# Designing a minibinder against a RodZ-like domain

The target is a cytoskeleton protein RodZ-like C-terminal domain-containing protein from Rhodospirillaceae.

Target sequence: MLAAQGEARVVLRATSDSWILLRRNGALVVRRLLRKGDVYAVPDAEGLTLSVNESGGVEVYVDGRRASGGGGRNGIHLDPNRLKSGH

Starting minibinder: SEKLKKEWADFYKEISQVFDFLIKRPNKIDFVKSMYKDEEGPRKPVVDKLTKFLKNLKKAGLSKKKIKKELRKAKPKMLKAVRKQGKKALAQ

The structures and effects described here come from a computational model, so they are plausible predictions that no experiment has verified.

## Helix 1 and the surface around the target's Trp19

The first candidate swaps Val18→Tyr, and it is predicted to be a worse binder than the parent, the best design so far (here, the starting one). Val18 sits on the binder's first helix and rests against the target's Trp19. With tyrosine there, the model finds no dependable binding arrangement. A large ring probably has trouble fitting where the compact valine does.

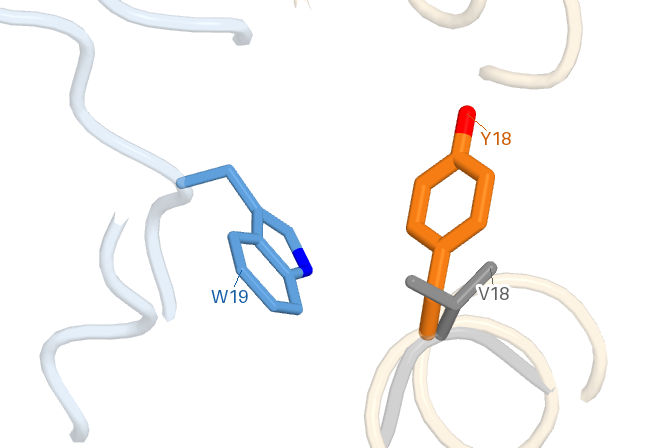
Val18→Tyr beside the target's Trp19, with the old side chain in gray, the new one in orange and target residues in blue. These views use one predicted model apiece and draw its polar contacts as dashes; only those that persist from model to model count as bonds in the text.

The next candidate combines Glu14→Asp, Gln17→Lys, Lys24→Val and Glu39→Gln, and is expected to bind far less tightly than the parent. In the parent, Glu14 and Glu39 form salt bridges with the target's Arg31, Glu14 and Gln17 lie against its Trp19, and Gln17 also reaches its Leu33. Lys24 has no lasting contact. Shortening one acid and neutralizing the other could loosen the hold on Arg31, but with the swaps made together and no reliable complex to inspect, none can be singled out.

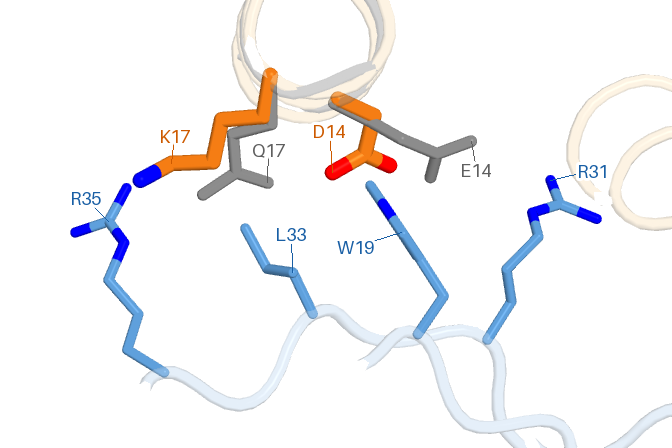
Gln17→Lys and Glu14→Asp, with the variant laid onto the parent's pose, near the target's Trp19, Arg31, Leu33 and Arg35.

In terms of predicted binding, Phe21→Val is a large step backward. The binder's Phe21, also on helix 1, lays its ring against the target's Trp19 and Asn53. Valine is greasy too, but likely too short to cover that surface, and the variant does not dock convincingly.

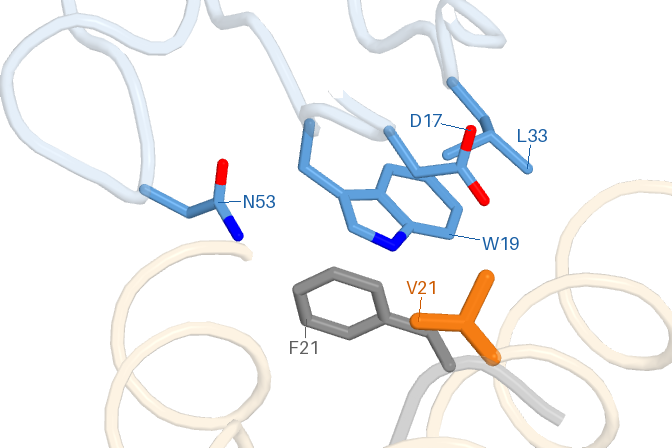
Phe21→Val with the target's Asp17, Trp19, Leu33 and Asn53.

The Phe21→Leu variant is also modelled as a far worse binder than the parent, again without a trustworthy complex. Leucine reaches farther than valine, yet has no flat face to offer Trp19. Together, the two swaps suggest that this position needs the size and shape of a ring as well as hydrophobicity.

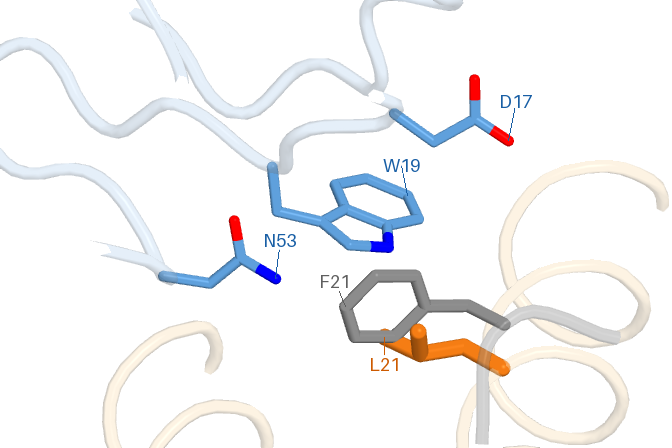
Phe21→Leu with the target's Asp17, Trp19 and Asn53.

## Helix 2 and the target's Leu21, Arg23 and Arg31

Met35→Arg is predicted to weaken binding sharply. From the binder's second helix, Met35 nestles among the target's Trp19, Leu21 and Arg31, and its backbone hydrogen-bonds to Arg31. Arginine would bring a positive charge into this largely nonpolar spot, next to another arginine, which may be why the model cannot settle on a complex.

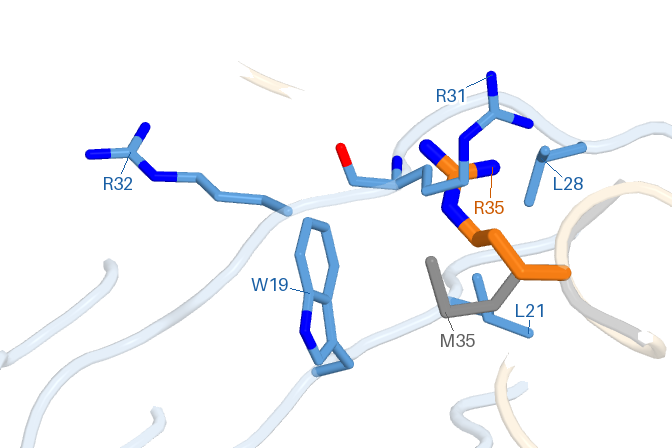
Met35→Arg, with the variant laid onto the parent's pose, among the target's Trp19, Leu21, Arg31 and nearby residues.

For computed binding, Ser34→Phe is an improvement over the parent. The small serine only grazes the target's Arg23, whereas phenylalanine makes contact with Leu21, Arg23 and Arg73. The ring seems to claim unused surface: leucine offers a hydrophobic partner, and arginines can lay their long side chains along an aromatic face. This candidate becomes the parent.

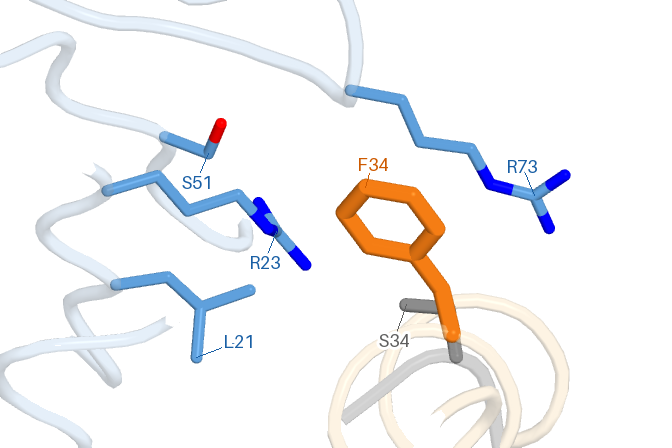
Ser34→Phe with the target's Leu21, Arg23, Ser51 and Arg73.

The Tyr36→Arg variant comes out as a far worse predicted binder than this new parent. Tyr36, on helix 2, leans on the target's Arg31, a favorable pairing of ring and cation. The swap removes the ring and puts like charges side by side. Either change could explain why no convincing complex forms.

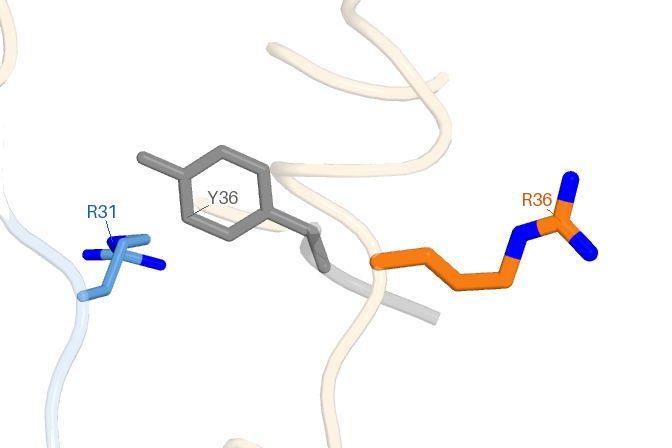
Tyr36→Arg beside the target's Arg31.

## Polar side chains around the rim

With Glu14→Ser, the binder is expected to hold the target far less tightly. Glu14 stretches from helix 1 to lie along the target's Trp19 and Arg31, and forms a salt bridge with the latter. Serine gives up both length and charge, and the model can no longer place the binder with confidence. Lost coverage of those residues may be the cause, though this swap cannot separate it from the lost charge.

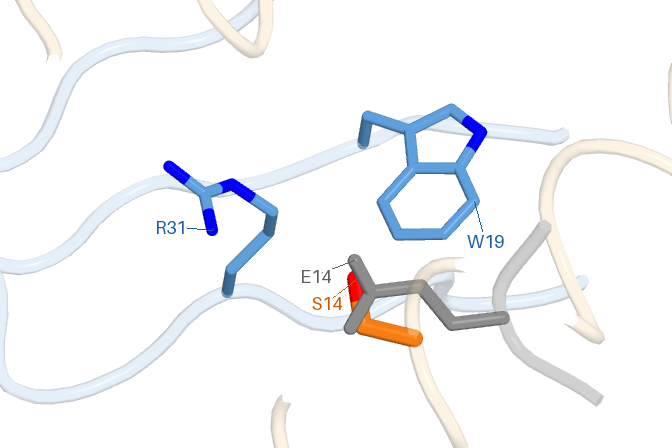
Glu14→Ser with the target's Trp19 and Arg31.

In modelled binding, Lys28→Ala is a step forward. Lys28, in the loop between the first two helices, forms a salt bridge with the target's Glu54 and a hydrogen bond to the backbone of its Asn53. Alanine keeps neither, but the binder's Phe21 gains contact with the target's Asp17 and Leu33, and the binder's Phe31 with Trp19. Releasing the loop perhaps lets the rings seat better, which could outweigh polar bonds that must compete with water. Ala28 is carried forward.

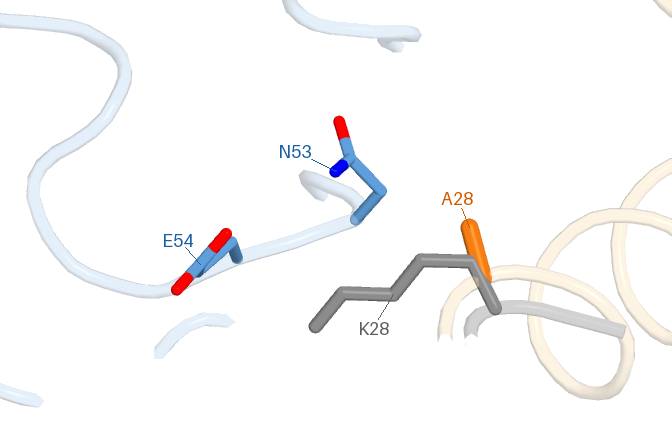
Lys28→Ala near the target's Asn53 and Glu54.

A candidate combining Tyr12→Phe, Gln17→Glu, Arg25→Asn and Tyr36→Phe is predicted to be a better binder than the parent. Position 12 has no steady contact with the target before or after. Glu17 lies against the target's Trp19 and Leu33 as glutamine did, and Phe36 still meets its Arg31. Asn25 gives up the hydrogen bond that Arg25 makes to the backbone of the target's Asp17.

These contacts do not explain the gain. A less positive binder might suit this arginine-rich surface, but no single swap can take the credit. All four pass into the new parent.

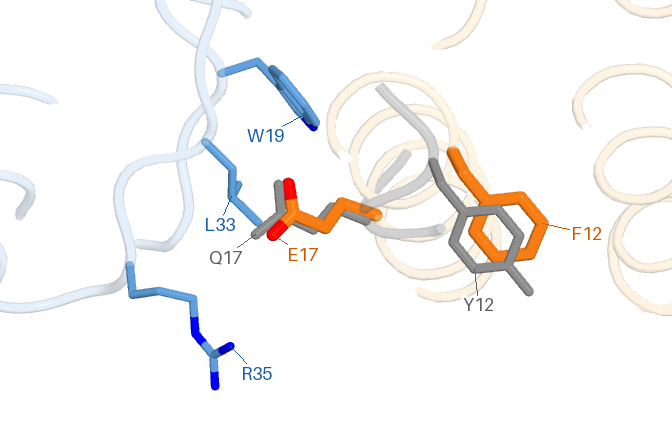
Gln17→Glu and Tyr12→Phe, shown with the target's Trp19, Leu33 and Arg35.

## Helix 2 against the target's strands

Phe36→Val is expected to bind much less tightly than the parent. The ring that rests on the target's Arg31 is gone, and so is any reliable docked structure. Tyrosine and phenylalanine both serve here while arginine and valine do not, which points to the aromatic face as the useful feature. Valine's poor fit to helices may add to the cost.

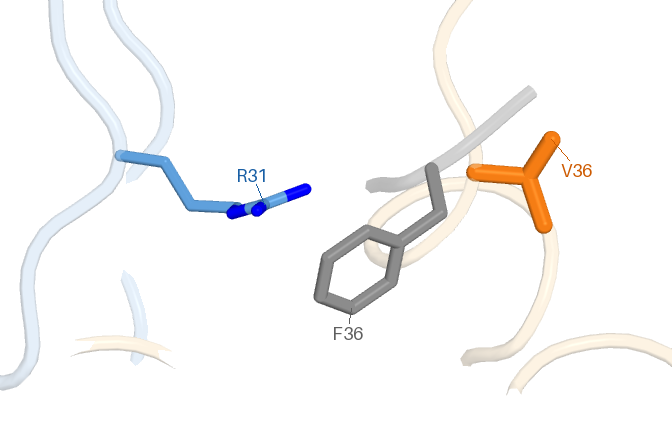
Phe36→Val beside the target's Arg31.

As far as predicted binding goes, Phe31→Tyr is a step backward. The binder's Phe31 occupies a site formed by the target's Trp19, Leu21, Ser51, Val52, Asn53 and Arg73. Tyrosine adds hydrogen bonds to the backbone of Trp19 and Ser51, and the binder's Asp38 picks up a salt bridge with the target's Arg23. However, the ring no longer sits snugly against Ser51 and Arg73, and the binder's Phe21 loses the target's Leu33. The new bonds apparently do not repay the disturbed packing and the cost of stripping water from a hydroxyl.

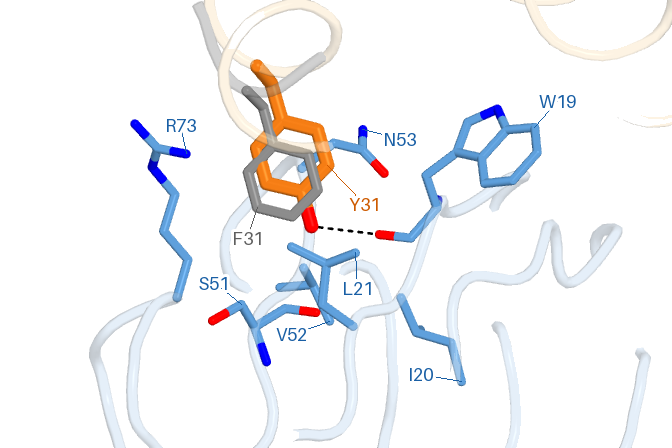
Phe31→Tyr among the target's Trp19, Leu21, Ser51, Val52, Asn53 and Arg73.

The Glu39→Tyr variant is computed to be a worse binder than the parent. Glu39, in the loop after helix 2, forms a salt bridge with the target's Arg31, which tyrosine merely brushes. Met35 also loses its backbone hydrogen bond to Arg31, and although the binder's Arg43 is no longer close to that like charge, the relief is evidently not enough. The acid may help hold Arg31 in position for its other partners.

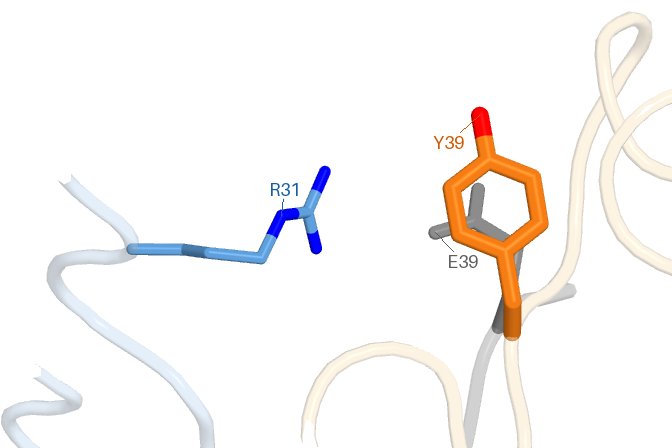
Glu39→Tyr beside the target's Arg31.

Met35→Gln is predicted to bind far less tightly than the parent, and yields no dependable complex. Glutamine is close to methionine in length and carries no charge, but it would set a polar amide among the target's Trp19, Leu21 and Arg31. Alongside the arginine result, this suggests that the site needs a nonpolar side chain.

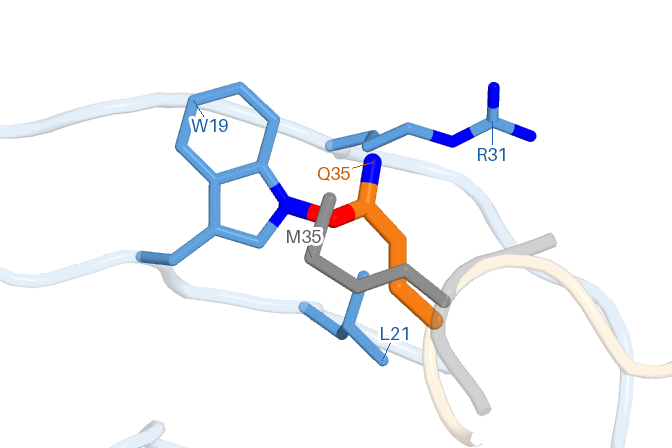
Met35→Gln with the target's Trp19, Leu21 and Arg31.

## The edges beside the target's Arg23 and Arg31

In terms of expected binding, Lys37→Ile is a loss. Lys37, in the loop after helix 2, sits near the like charge of the target's Arg23. Isoleucine removes that pairing and makes only glancing contact, while the binder's Asp38 gains a salt bridge with Arg23. Both changes look favorable, so the contacts leave the result unexplained.

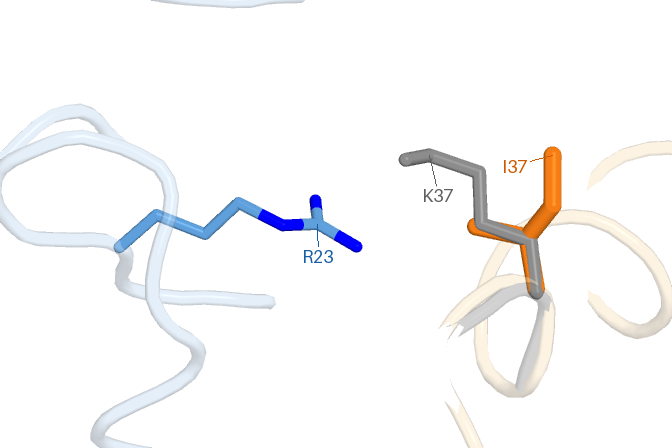
Lys37→Ile near the target's Arg23.

The Asp38→Phe variant is modelled to be about as good a binder as the parent. Asp38 has no consistent partner on the target, whereas phenylalanine reaches Leu21 and Arg23, and Phe34 regains a contact with the target's Arg73 that has lapsed in the parent. In exchange, the binder's Phe31 loses the target's Leu21, and Met35 loses its backbone hydrogen bond to the target's Arg31. The gains and losses seem to cancel, and the swap is not kept.

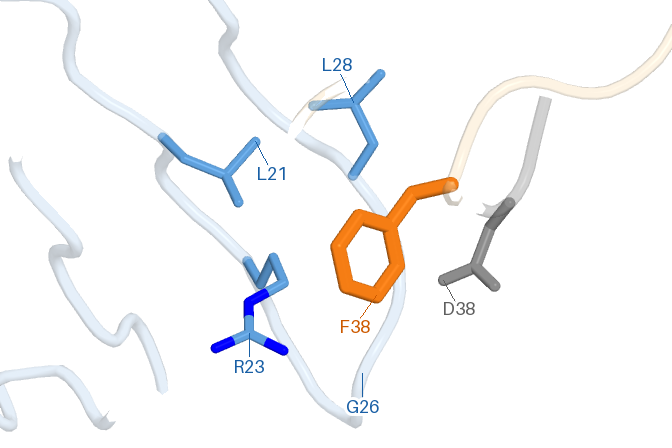
Asp38→Phe with the target's Leu21, Arg23, Gly26 and Leu28.

Glu14→Met is predicted to bind about as tightly as the parent. Methionine cannot form the salt bridge with the target's Arg31, but it still lies along Trp19 and Arg31, and Phe34 again reaches the target's Arg73. Set beside the large drop with serine, this suggests that reach and packing matter more than charge at position 14. The parent keeps its glutamate.

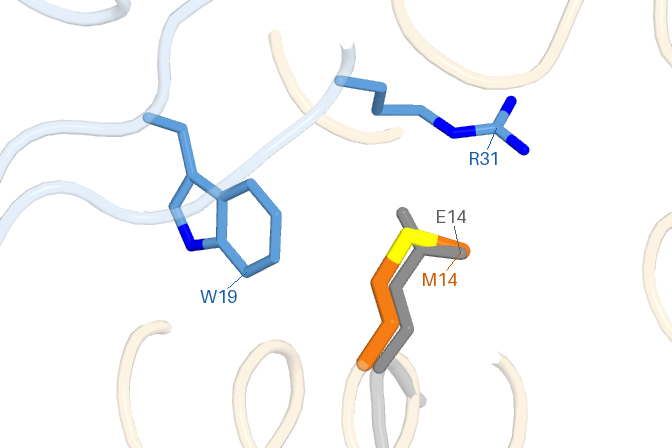
Glu14→Met with the target's Trp19 and Arg31.

## What this target wants from a binder

The best design overall carries Ser34→Phe, Lys28→Ala and the group of Tyr12→Phe, Gln17→Glu, Arg25→Asn and Tyr36→Phe. It is predicted to bind far better than the starting design, with a confidently modelled interface.

Final minibinder: SEKLKKEWADFFKEISEVFDFLIKNPNAIDFVKFMFKDEEGPRKPVVDKLTKFLKNLKKAGLSKKKIKKELRKAKPKMLKAVRKQGKKALAQ

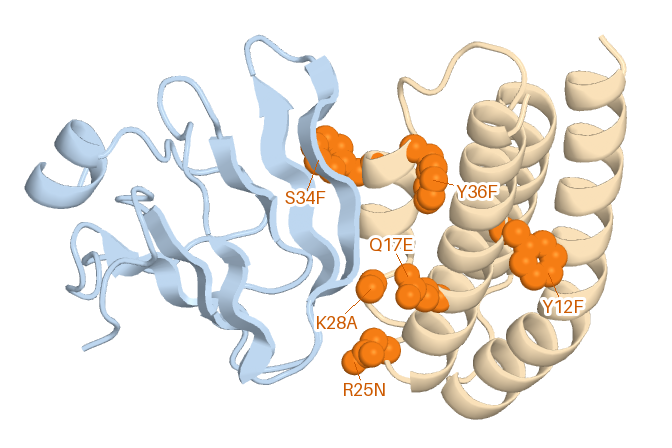
The final complex, with the target in pale blue, the binder in pale orange and the side chains that differ from the start as orange spheres.

The predictions favor close, mostly nonpolar coverage of the target's Trp19 and Leu21. On the binder, that means phenylalanine at 21 and 31, methionine at 35 and a compact valine at 18, with another phenylalanine at 34 extending the patch toward the target's Arg23.

Around the target's Arg31, they favor an aromatic ring at binder position 36, an acid at 39 and a long side chain at 14, where glutamate and methionine do about equally well. At 28, alanine is preferred to lysine despite the polar bonds it gives up.

The swaps to avoid, by these predictions, are those that shrink 14, replace the rings at 21 or 36, put a polar group at 35, or add bulk at 18 or a hydroxyl at 31. In the loop after helix 2, larger or greasier side chains bring no modelled benefit. A new contact seems most useful when it leaves the packing around the target's Trp19, Leu21 and Arg31 intact.